The starting design is an antibody Fv, made of a heavy chain (HC) and a light chain (LC), set against an AlpA family phage regulatory protein from Sphingomonas.

Target: MSAANRIEGRAGGDAFEPISVRIPTAVAMTGFSRSRIYELIATGEIEIAKDRRSTLILVSSLREAVRRRIVARDLPIG

Starting design: VH: DVQLKQSGSSLVQPSQSLSVTCTVSGFSLTSVSVHWVRQSPGKGLEWLGVIRSRGSTNYNAAFISRLSITKDNSKSQVFFKMNSLQARDTAIYYCARQDVRRGGIIGMDYWGQGTSVTVSS VL: DIQVTQTPSSLSASLGGKVTITCKTSQDVLNLLAWYQHKPGKGPRLLIHYASRLAPGIPSRFSGSGSGRDYSFSISNLEPEDIATYYCLQLILEWTFGGGTKLEIK

Structure prediction before any mutation:
């Protein structure tokens, strides 16, 4: 994710972490391809919610999907 | 050893609610998604919705106003509730597992035995 | 909102023969498409996932192919136990079954 996506001017020095993101943002945040994001949604590893026509990815599930792919050691999917 | 056992057949009056319990064994509800699918004479198989390992849900848009899926991980139970049934909701209702742990299967691999639901006229 | 058109709605074939069933989707489904067998009195059985991958324990006379919006499923060396209704399922977000294909064997 590029620095251009960060929120400026927030107190405490850190941007607020979003609870959910749309699919293009999930692609940008993780470096996963759009195709890979849809695969992870289909397997259930990434969790979504619907808001009218919008698909929102639950950021906690997205972070866990990235964490499981850390090279040092794979953790069991729980 | 993987099993999904559903509550038995129901006769439901028009406009009443359907409740089906899916009790699982051989795996933890924290490692799977559980889907609900029905089979009706007019439409064949129809996907209704899912409850995921972390408890989030997604529903077929045609049912979202009258469908609720919940679960109790400690009891290994998933609860399906659909309100305002009409004659066209007469169908066999299934719960089905998607095992997140296996990573390679994209789809529902194990199914309950089905719950036959008749909405009386 | 992805529409799935499965053809044919029914077909009849001889033992030992081959049949092919197609599913067309209104949008690219990125190979996220599965094929199920459904027999009366039983839950559906997963045959093919990810367009072309055999599910565990499924014989290789079942096969799947396709990409984008156009997918095919075939059964070769038809056997009596293949009498069933077959469904494709697209798995982009809100899952959608095709209308089904009833297979009869004479």
């Amino acid at each position: 994710m590029s620095a251009a996506n960060r929120i400026e001017g927030r107190a405490g020095g850190d941007a607020f972490e979003p609870i959910s993101v749309r699919i293009p943002t999930a692609v940008a945040m993780t470096g996963f391809s759009r195709s890979r994001i849809y695969e992870l949604i289909a397997t259930g590893e990434i969790e979504i919610a619907k808001d009218r026509r919008s698909t929102l990815i639950l950021v906690s599930s997205l972070r866990e999907a990235v964490r499981r792919r850390i090279v040092a050691r794979d953790l069991p999917i729980g | 050893d993987v099993q999904l056992k559903q509550s038995g057949s129901s006769l439901v009056q028009p406009s009443q609610s359907l409740s089906v319990t899916c009790t699982v064994s051989g795996f933890s509800l924290t490692s799977v998604s559980v889907h609900w699918v029905r089979q009706s004479p007019g439409k064949g198989l129809e996907w209704l919705g899912v409850i995921r390992s972390r408890g989030s849900t997604n529903y077929n848009a045609a049912f979202i106003s009258r469908l609720s899926i919940t679960k109790d991980n400690s009891k290994s139970q998933v609860f399906f509730k659909m309100n305002s049934l009409q004659a066209r909701d007469t169908a066999i209702y299934y719960c089905a597992r998607q095992d997140v742990r296996r990573g390679g299967i994209i789809g529902m691999d194990y199914w309950g035995q089905g719950t036959s639901v008749t909405v009386s006229s | 909102d992805i529409q799935v058109t499965q053809t044919p709605s029914s077909l009849s074939a001889s033992l030992g023969g081959k049949v092919t069933i197609t599913c067309k989707t209104s949008q690219d489904v990125l190979n996220l498409l599965a094929w199920y067998q459904h027999k009366p009195g039983k839950g559906p059985r997963l045959l093919i996932h990810y367009a072309s991958r055999l599910a565990p324990g499924i014989p290789s006379r079942f096969s799947g192919s396709g990409s984008g919006r156009d997918y095919s499923f075939s059964i070769s060396n038809l056997e009596p136990e293949d009498i069933a209704t077959y469904y494709c399922l697209q798995l982009i977000l809100e899952w959608t079954f095709g209308g089904g294909t009833k297979l009869e064997i004479k």

Numbering runs sequentially along each chain rather than by an antibody scheme, and residues without an HC or LC label belong to the target. The LC lies along the helix carrying Ser35, Tyr38 and Glu39. The third HC binding loop covers Ala42, Thr43 and Gly44, while the second meets the strand at Glu47 and Ile48. All structures and binding outcomes here are computed predictions, not measurements.

## Design 1

Problem: LC Leu30 rests on Ser35 and Tyr38, LC Leu32 on Tyr38, Glu39 and Ala42, and HC Ile105 has no steady contact. What does HC Ile105→Leu/LC Leu30→Phe/LC Leu32→Tyr do?

Solution: It is predicted to weaken binding, and no reliable pose emerges. Two new rings may crowd the helix, though the mutations cannot be judged separately.

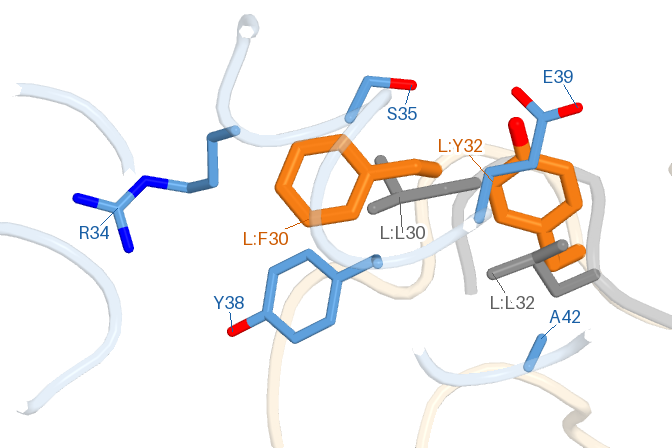
LC Leu30→Phe/Leu32→Tyr near Ser35, Tyr38, Glu39 and Ala42, with old side chains gray, new ones orange and target residues blue. Dashes in these pictures mark polar contacts in a single prediction; only those that persist from model to model count as bonds in the text.

## Design 2

Problem: HC Ile106 lies against Ala42 and Thr43. How does HC Ile106→Val fare?

Solution: Predicted binding holds steady. The shorter valine keeps only Ala42, so the Thr43 contact seems dispensable.

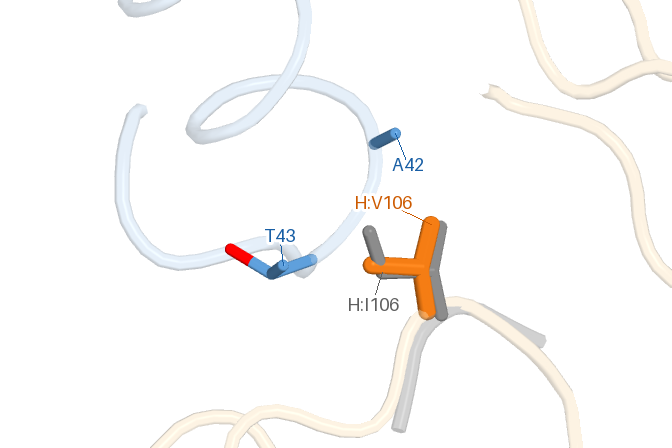
HC Ile106→Val beside Ala42 and Thr43.

## Design 3

Problem: HC Ser53 grazes Glu47, while HC Ser31 and Ile105 make no lasting contact. What follows from HC Ser31→Thr/Ser53→Leu/Ile105→Val?

Solution: Little changes in predicted binding. HC Leu53 only brushes Gly44 and Glu47, and the other two stay unengaged.

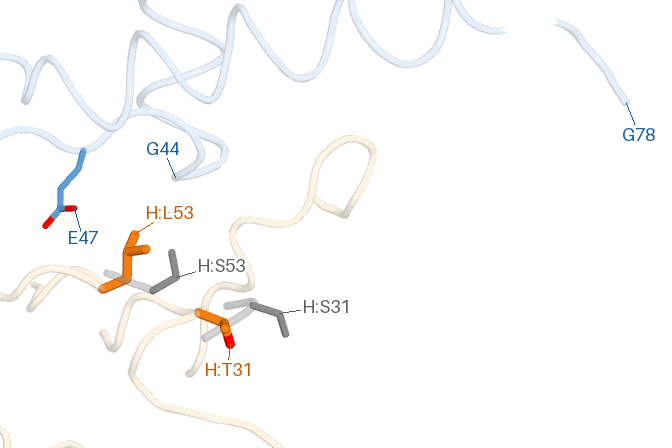
HC Ser31→Thr/Ser53→Leu with Gly44, Glu47 and Gly78.

## Design 4

Problem: HC Arg52 leans on Glu47 and hydrogen-bonds to the Ile48 backbone. What happens with HC Arg52→Asp?

Solution: The mutation is predicted to weaken binding, leaving the pose uncertain. Aspartate probably lacks the reach, and its negative charge would repel Glu47.

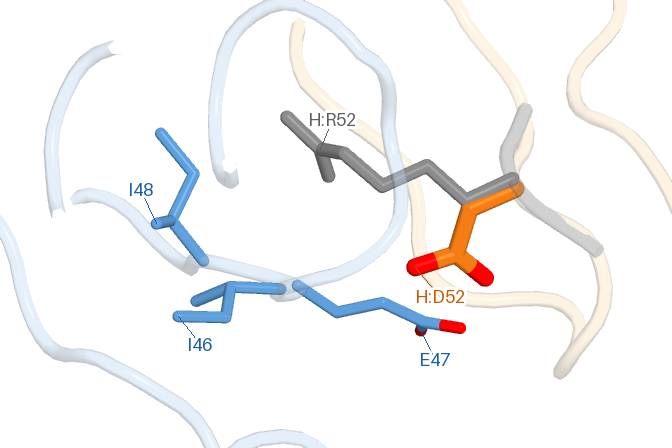
HC Arg52→Asp, overlaid on the earlier pose, near Glu47 and Ile48.

## Design 5

Problem: HC Asn58 skims Ile48 and Lys50, LC Leu91 skims Ala42, and HC Arg101 has no stable contact. How does HC Asn58→Lys/HC Arg101→Lys/LC Leu91→Arg compare?

Solution: Predicted binding weakens sharply, with no dependable pose. A positive charge near Lys50, or one buried by Ala42, could be responsible.

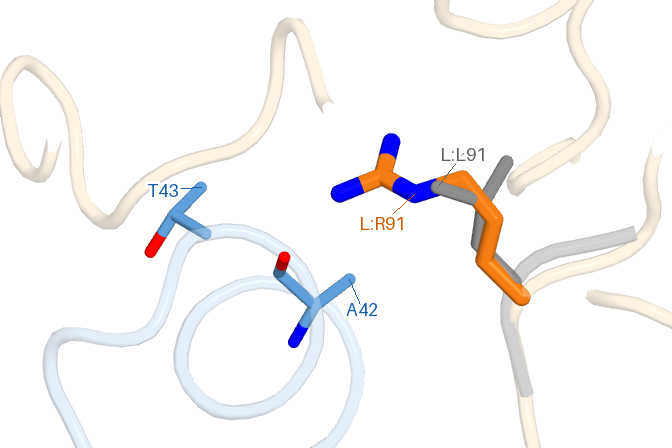
LC Leu91→Arg, overlaid on the earlier pose, near Ala42 and Thr43.

## Design 6

Problem: HC Ser31 has no steady partner. What does HC Ser31→Arg change?

Solution: Binding is predicted to stay level. Arginine finds no partner either, and HC Arg54 loses its backbone hydrogen bond to Glu47 at no evident cost.

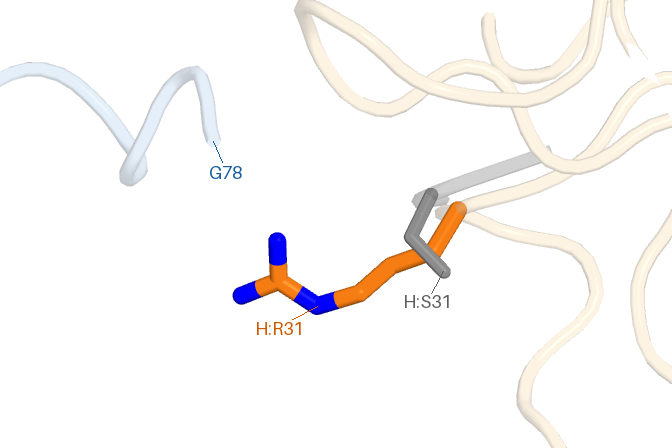
HC Ser31→Arg with Gly78.

## Design 7

Problem: LC Leu32 contacts Tyr38, Glu39 and Ala42. What comes of LC Leu32→Lys?

Solution: Predicted binding is much the same. Lysine forms a salt bridge with Glu39 and a hydrogen bond to Ser35, but the pose shifts and HC Arg52 and Arg54 lose contacts with Glu47. Gains and losses may cancel.

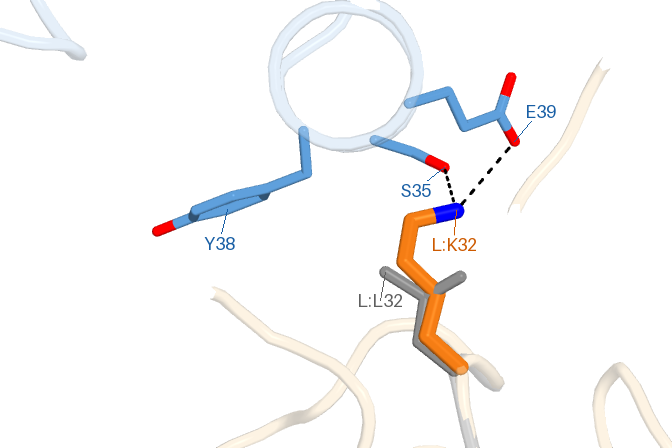
LC Leu32→Lys by Ser35, Tyr38 and Glu39, with the old binder overlaid on the new pose.

## Design 8

Problem: LC Ile92 sits against Tyr38. How does LC Ile92→Val do?

Solution: The prediction for binding hardly moves. Valine still reaches the ring, which apparently suffices.

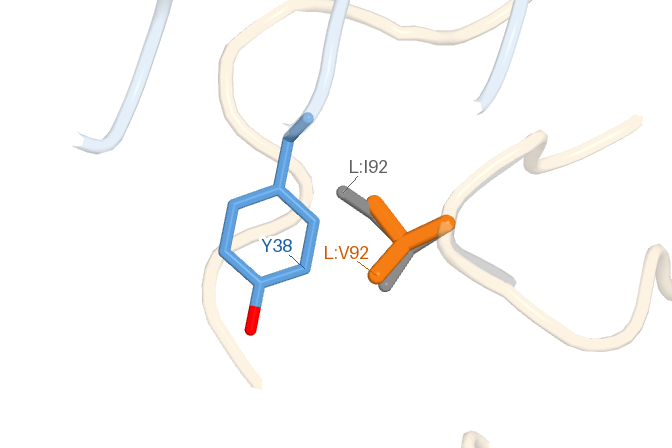
LC Ile92→Val beside Tyr38.

## Design 9

Problem: LC Tyr50 touches and hydrogen-bonds to Glu39. What is the effect of LC Tyr50→Ser?

Solution: Binding is predicted to remain similar. Serine loses Glu39, and a few HC contacts lapse, but HC Ile106 now meets Glu39, perhaps compensating.

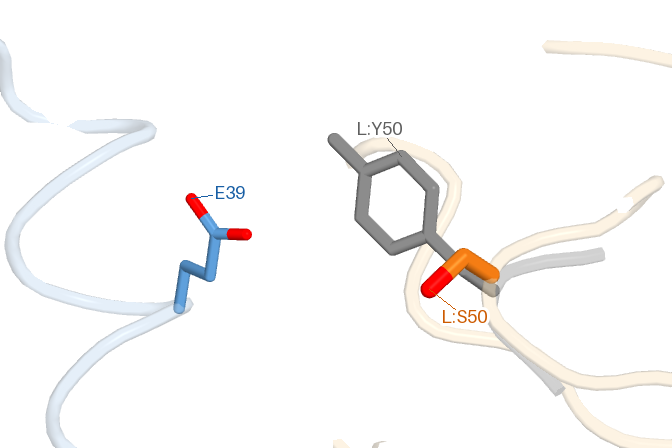
LC Tyr50→Ser near Glu39.

## Design 10

Problem: HC Arg54 contacts Glu47, Ser60, Ser61 and Glu64, HC Ser56 hydrogen-bonds to Glu47, and HC Val100 rests on Gly44. What does HC Arg54→Leu/Ser56→Thr/Val100→Lys bring?

Solution: The trio is predicted to strengthen binding and becomes the best design so far. HC Leu54 keeps the backbone bond to Glu47 and reaches Leu58, HC Thr56 adds packing to its hydrogen bond, and HC Lys100 stays on Gly44. Closer nonpolar packing may explain the gain, though no single mutation can be credited. HC Arg102 also ends up near Arg69.

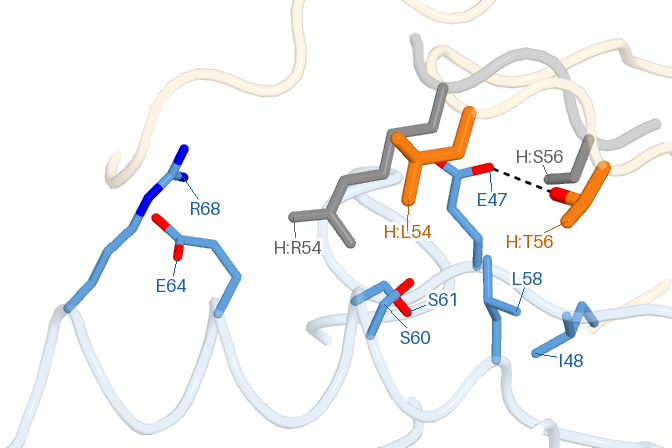
HC Arg54→Leu/Ser56→Thr among Glu47, Leu58, Ser61 and Glu64.

## Design 11

Problem: HC Thr57 grazes Ile48 and Ala49, HC Ile106 meets Ala42 and Thr43, and LC Leu32 meets Tyr38, Glu39 and Ala42. How does HC Thr57→Ile/HC Ile106→Val/LC Leu32→Trp fare against design 10?

Solution: It is predicted to weaken binding greatly, and the pose is unreliable. HC Val106 was tolerated earlier, so suspicion falls on the bulky tryptophan or HC Ile57.

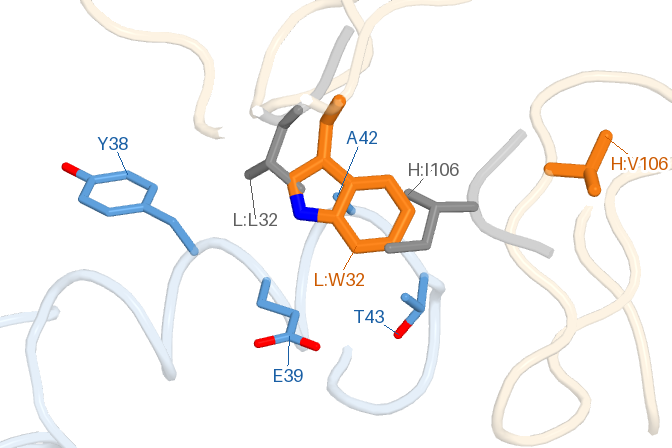
LC Leu32→Trp/HC Ile106→Val by Tyr38, Glu39, Ala42 and Thr43.

## Design 12

Problem: HC Arg52 engages Glu47 and the Ile48 backbone, HC Gly55 brushes Glu47, and HC Asn58 brushes Ile48 and Lys50. What results from HC Arg52→Lys/Gly55→Phe/Asn58→His?

Solution: Predicted binding weakens. HC His58 settles against Lys50, but HC Lys52 drops the bond to Ile48 and HC Phe55 scarcely reaches Glu47. The lost bond, or loop strain from replacing glycine, may contribute.

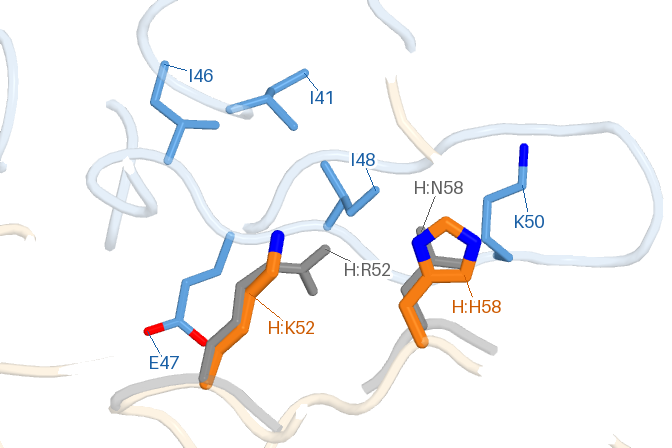
HC Arg52→Lys/Asn58→His near Glu47, Ile48 and Lys50.

## Design 13

Problem: HC Arg102 lies against Arg69, another positive residue. What does HC Arg102→Ile do?

Solution: This mutation is predicted to strengthen binding greatly, giving a new best design so far. Isoleucine nestles against Arg68 and Arg69, and the HC Lys100 backbone hydrogen-bonds to Arg68, although several contacts with Ala42 disappear. Most likely it relieves charge repulsion while suiting the nonpolar stems of the arginines.

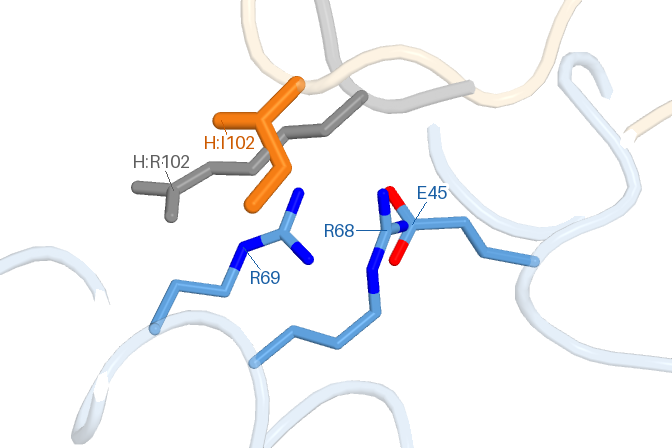
HC Arg102→Ile beside Arg68 and Arg69.

## Design 14

Problem: HC Arg52 now touches both Glu47 and Ile48, still bonding to the Ile48 backbone. How does HC Arg52→Tyr compare with design 13?

Solution: Predicted binding strengthens, and this becomes the best design so far. Tyrosine gives up the hydrogen bond but spans Gly44, Glu47 and Ile48, while HC Leu54 and Thr56 gain packing. A broad ring seems to seat the loop better than a positive charge does.

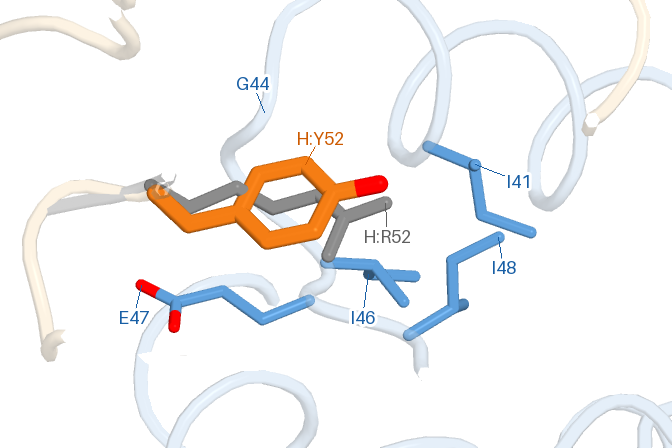
HC Arg52→Tyr by Gly44, Glu47 and Ile48, with the old binder overlaid on the new pose.

## Design 15

Problem: HC Tyr52 covers Gly44, Glu47 and Ile48, HC Thr56 bonds to Glu47 and touches Ile48, and LC Leu30 meets Ser35 and Tyr38. What follows from HC Tyr52→Leu/HC Thr56→Ser/LC Leu30→Ile?

Solution: Binding is predicted to weaken severely against design 14. HC Leu52 and Ser56 retain only Glu47, and HC Leu54 loses Leu58 and Ser61. LC Ile30 keeps its partners, pointing to the smaller HC side chains as the likelier cause.

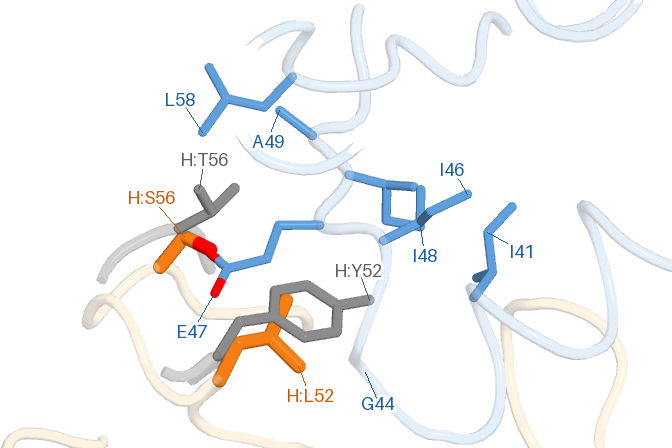
HC Tyr52→Leu/Thr56→Ser near Gly44, Glu47, Ile48 and Leu58.

## Design 16

Problem: HC Leu54 lies against Glu47, Leu58 and Ser61. What happens with HC Leu54→Ile?

Solution: A large drop in binding is predicted. Isoleucine misses Leu58 and Ser61, and HC Ser53 and Thr56 lose backbone bonds to Glu47. Branching next to the backbone probably shortens its reach and distorts the loop.

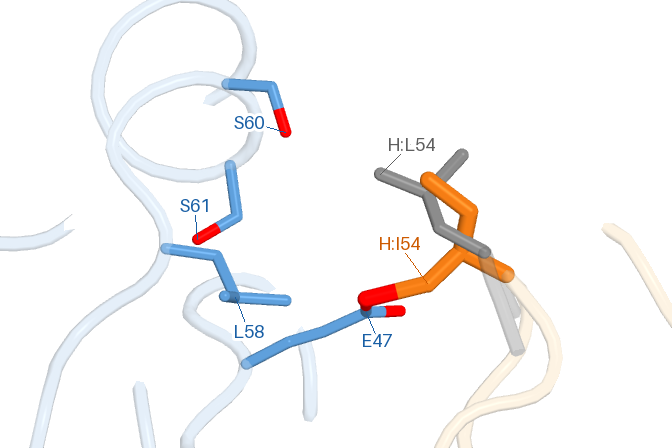
HC Leu54→Ile with Glu47, Leu58 and Ser61.

## Design 17

Problem: LC Leu91 only just reaches Ala42. What comes of LC Leu91→Trp?

Solution: It is predicted to weaken binding markedly. The new ring presses on Ala42, and LC Trp95 trades Ala42 for Ile48. Contacts increase overall and so do not explain the loss, though crowding is possible.

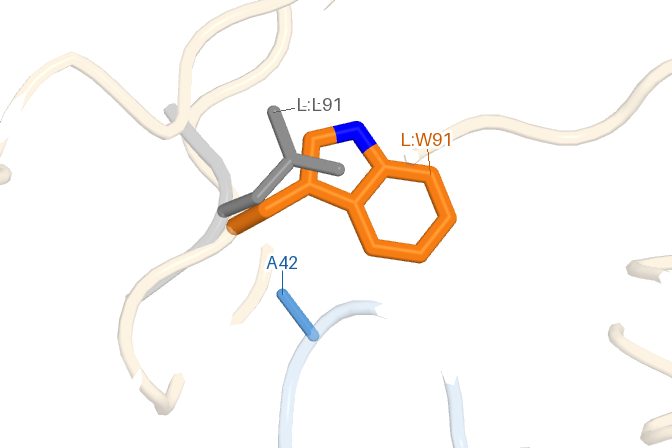
LC Leu91→Trp beside Ala42.

## Design 18

Problem: HC Leu54 bonds to Glu47 through its backbone and touches Leu58 and Ser61. How does HC Leu54→Phe do?

Solution: Predicted binding is essentially unchanged. Phenylalanine keeps those contacts and adds Ser60 and Glu64, while HC Thr56 loses Ile48. Like leucine, it branches farther out, which may be why it fits.

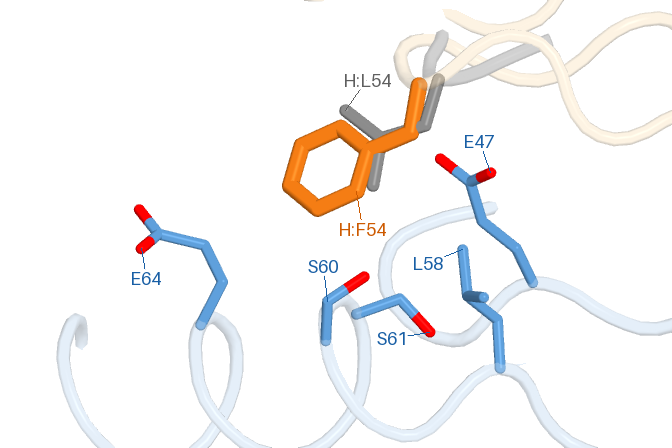
HC Leu54→Phe among Glu47, Leu58, Ser60, Ser61 and Glu64.

## What the predictions favor

The best overall is design 14, carrying HC Arg52→Tyr/Arg54→Leu/Ser56→Thr/Val100→Lys/Arg102→Ile. It has a confidently modelled interface and is predicted to bind far more strongly than the starting design.

Final design: VH: DVQLKQSGSSLVQPSQSLSVTCTVSGFSLTSVSVHWVRQSPGKGLEWLGVIYSLGTTNYNAAFISRLSITKDNSKSQVFFKMNSLQARDTAIYYCARQDKRIGGIIGMDYWGQGTSVTVSS VL: DIQVTQTPSSLSASLGGKVTITCKTSQDVLNLLAWYQHKPGKGPRLLIHYASRLAPGIPSRFSGSGSGRDYSFSISNLEPEDIATYYCLQLILEWTFGGGTKLEIK

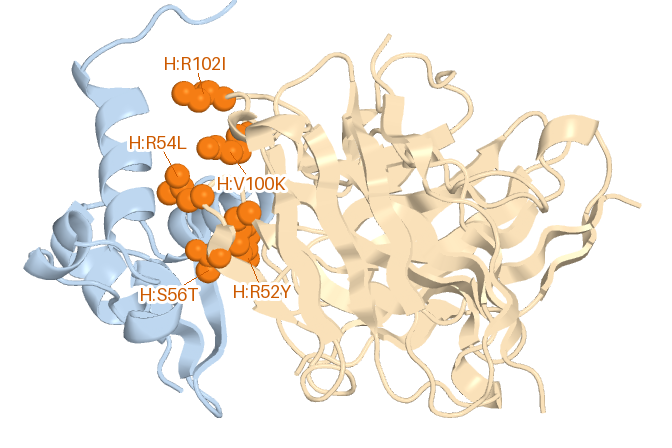
The final complex, with the target pale blue, the binder pale orange and the changed side chains as orange spheres.

The predictions favor an HC loop fitted closely around Glu47 and Ile48: a broad ring at HC 52, leucine or phenylalanine at HC 54 reaching Leu58 and Ser61, and hydrogen bonds from HC Ser53 and Thr56. Opposite Arg68 and Arg69, they favor an uncharged, nonpolar side chain at HC 102, with the HC Lys100 backbone bonding to Arg68.

Along the Tyr38 helix, the original aliphatic residues at LC 30, 32, 92 and 93 serve, and LC Glu94 pairs with Lys50. LC 50, LC 92 and HC 106 each tolerate a smaller side chain.

The predictions argue against aspartate at HC 52, isoleucine at HC 54, arginine at HC 102 and tryptophan at LC 91. Large rings at LC 30 and 32 also look risky, though they appear only alongside other mutations.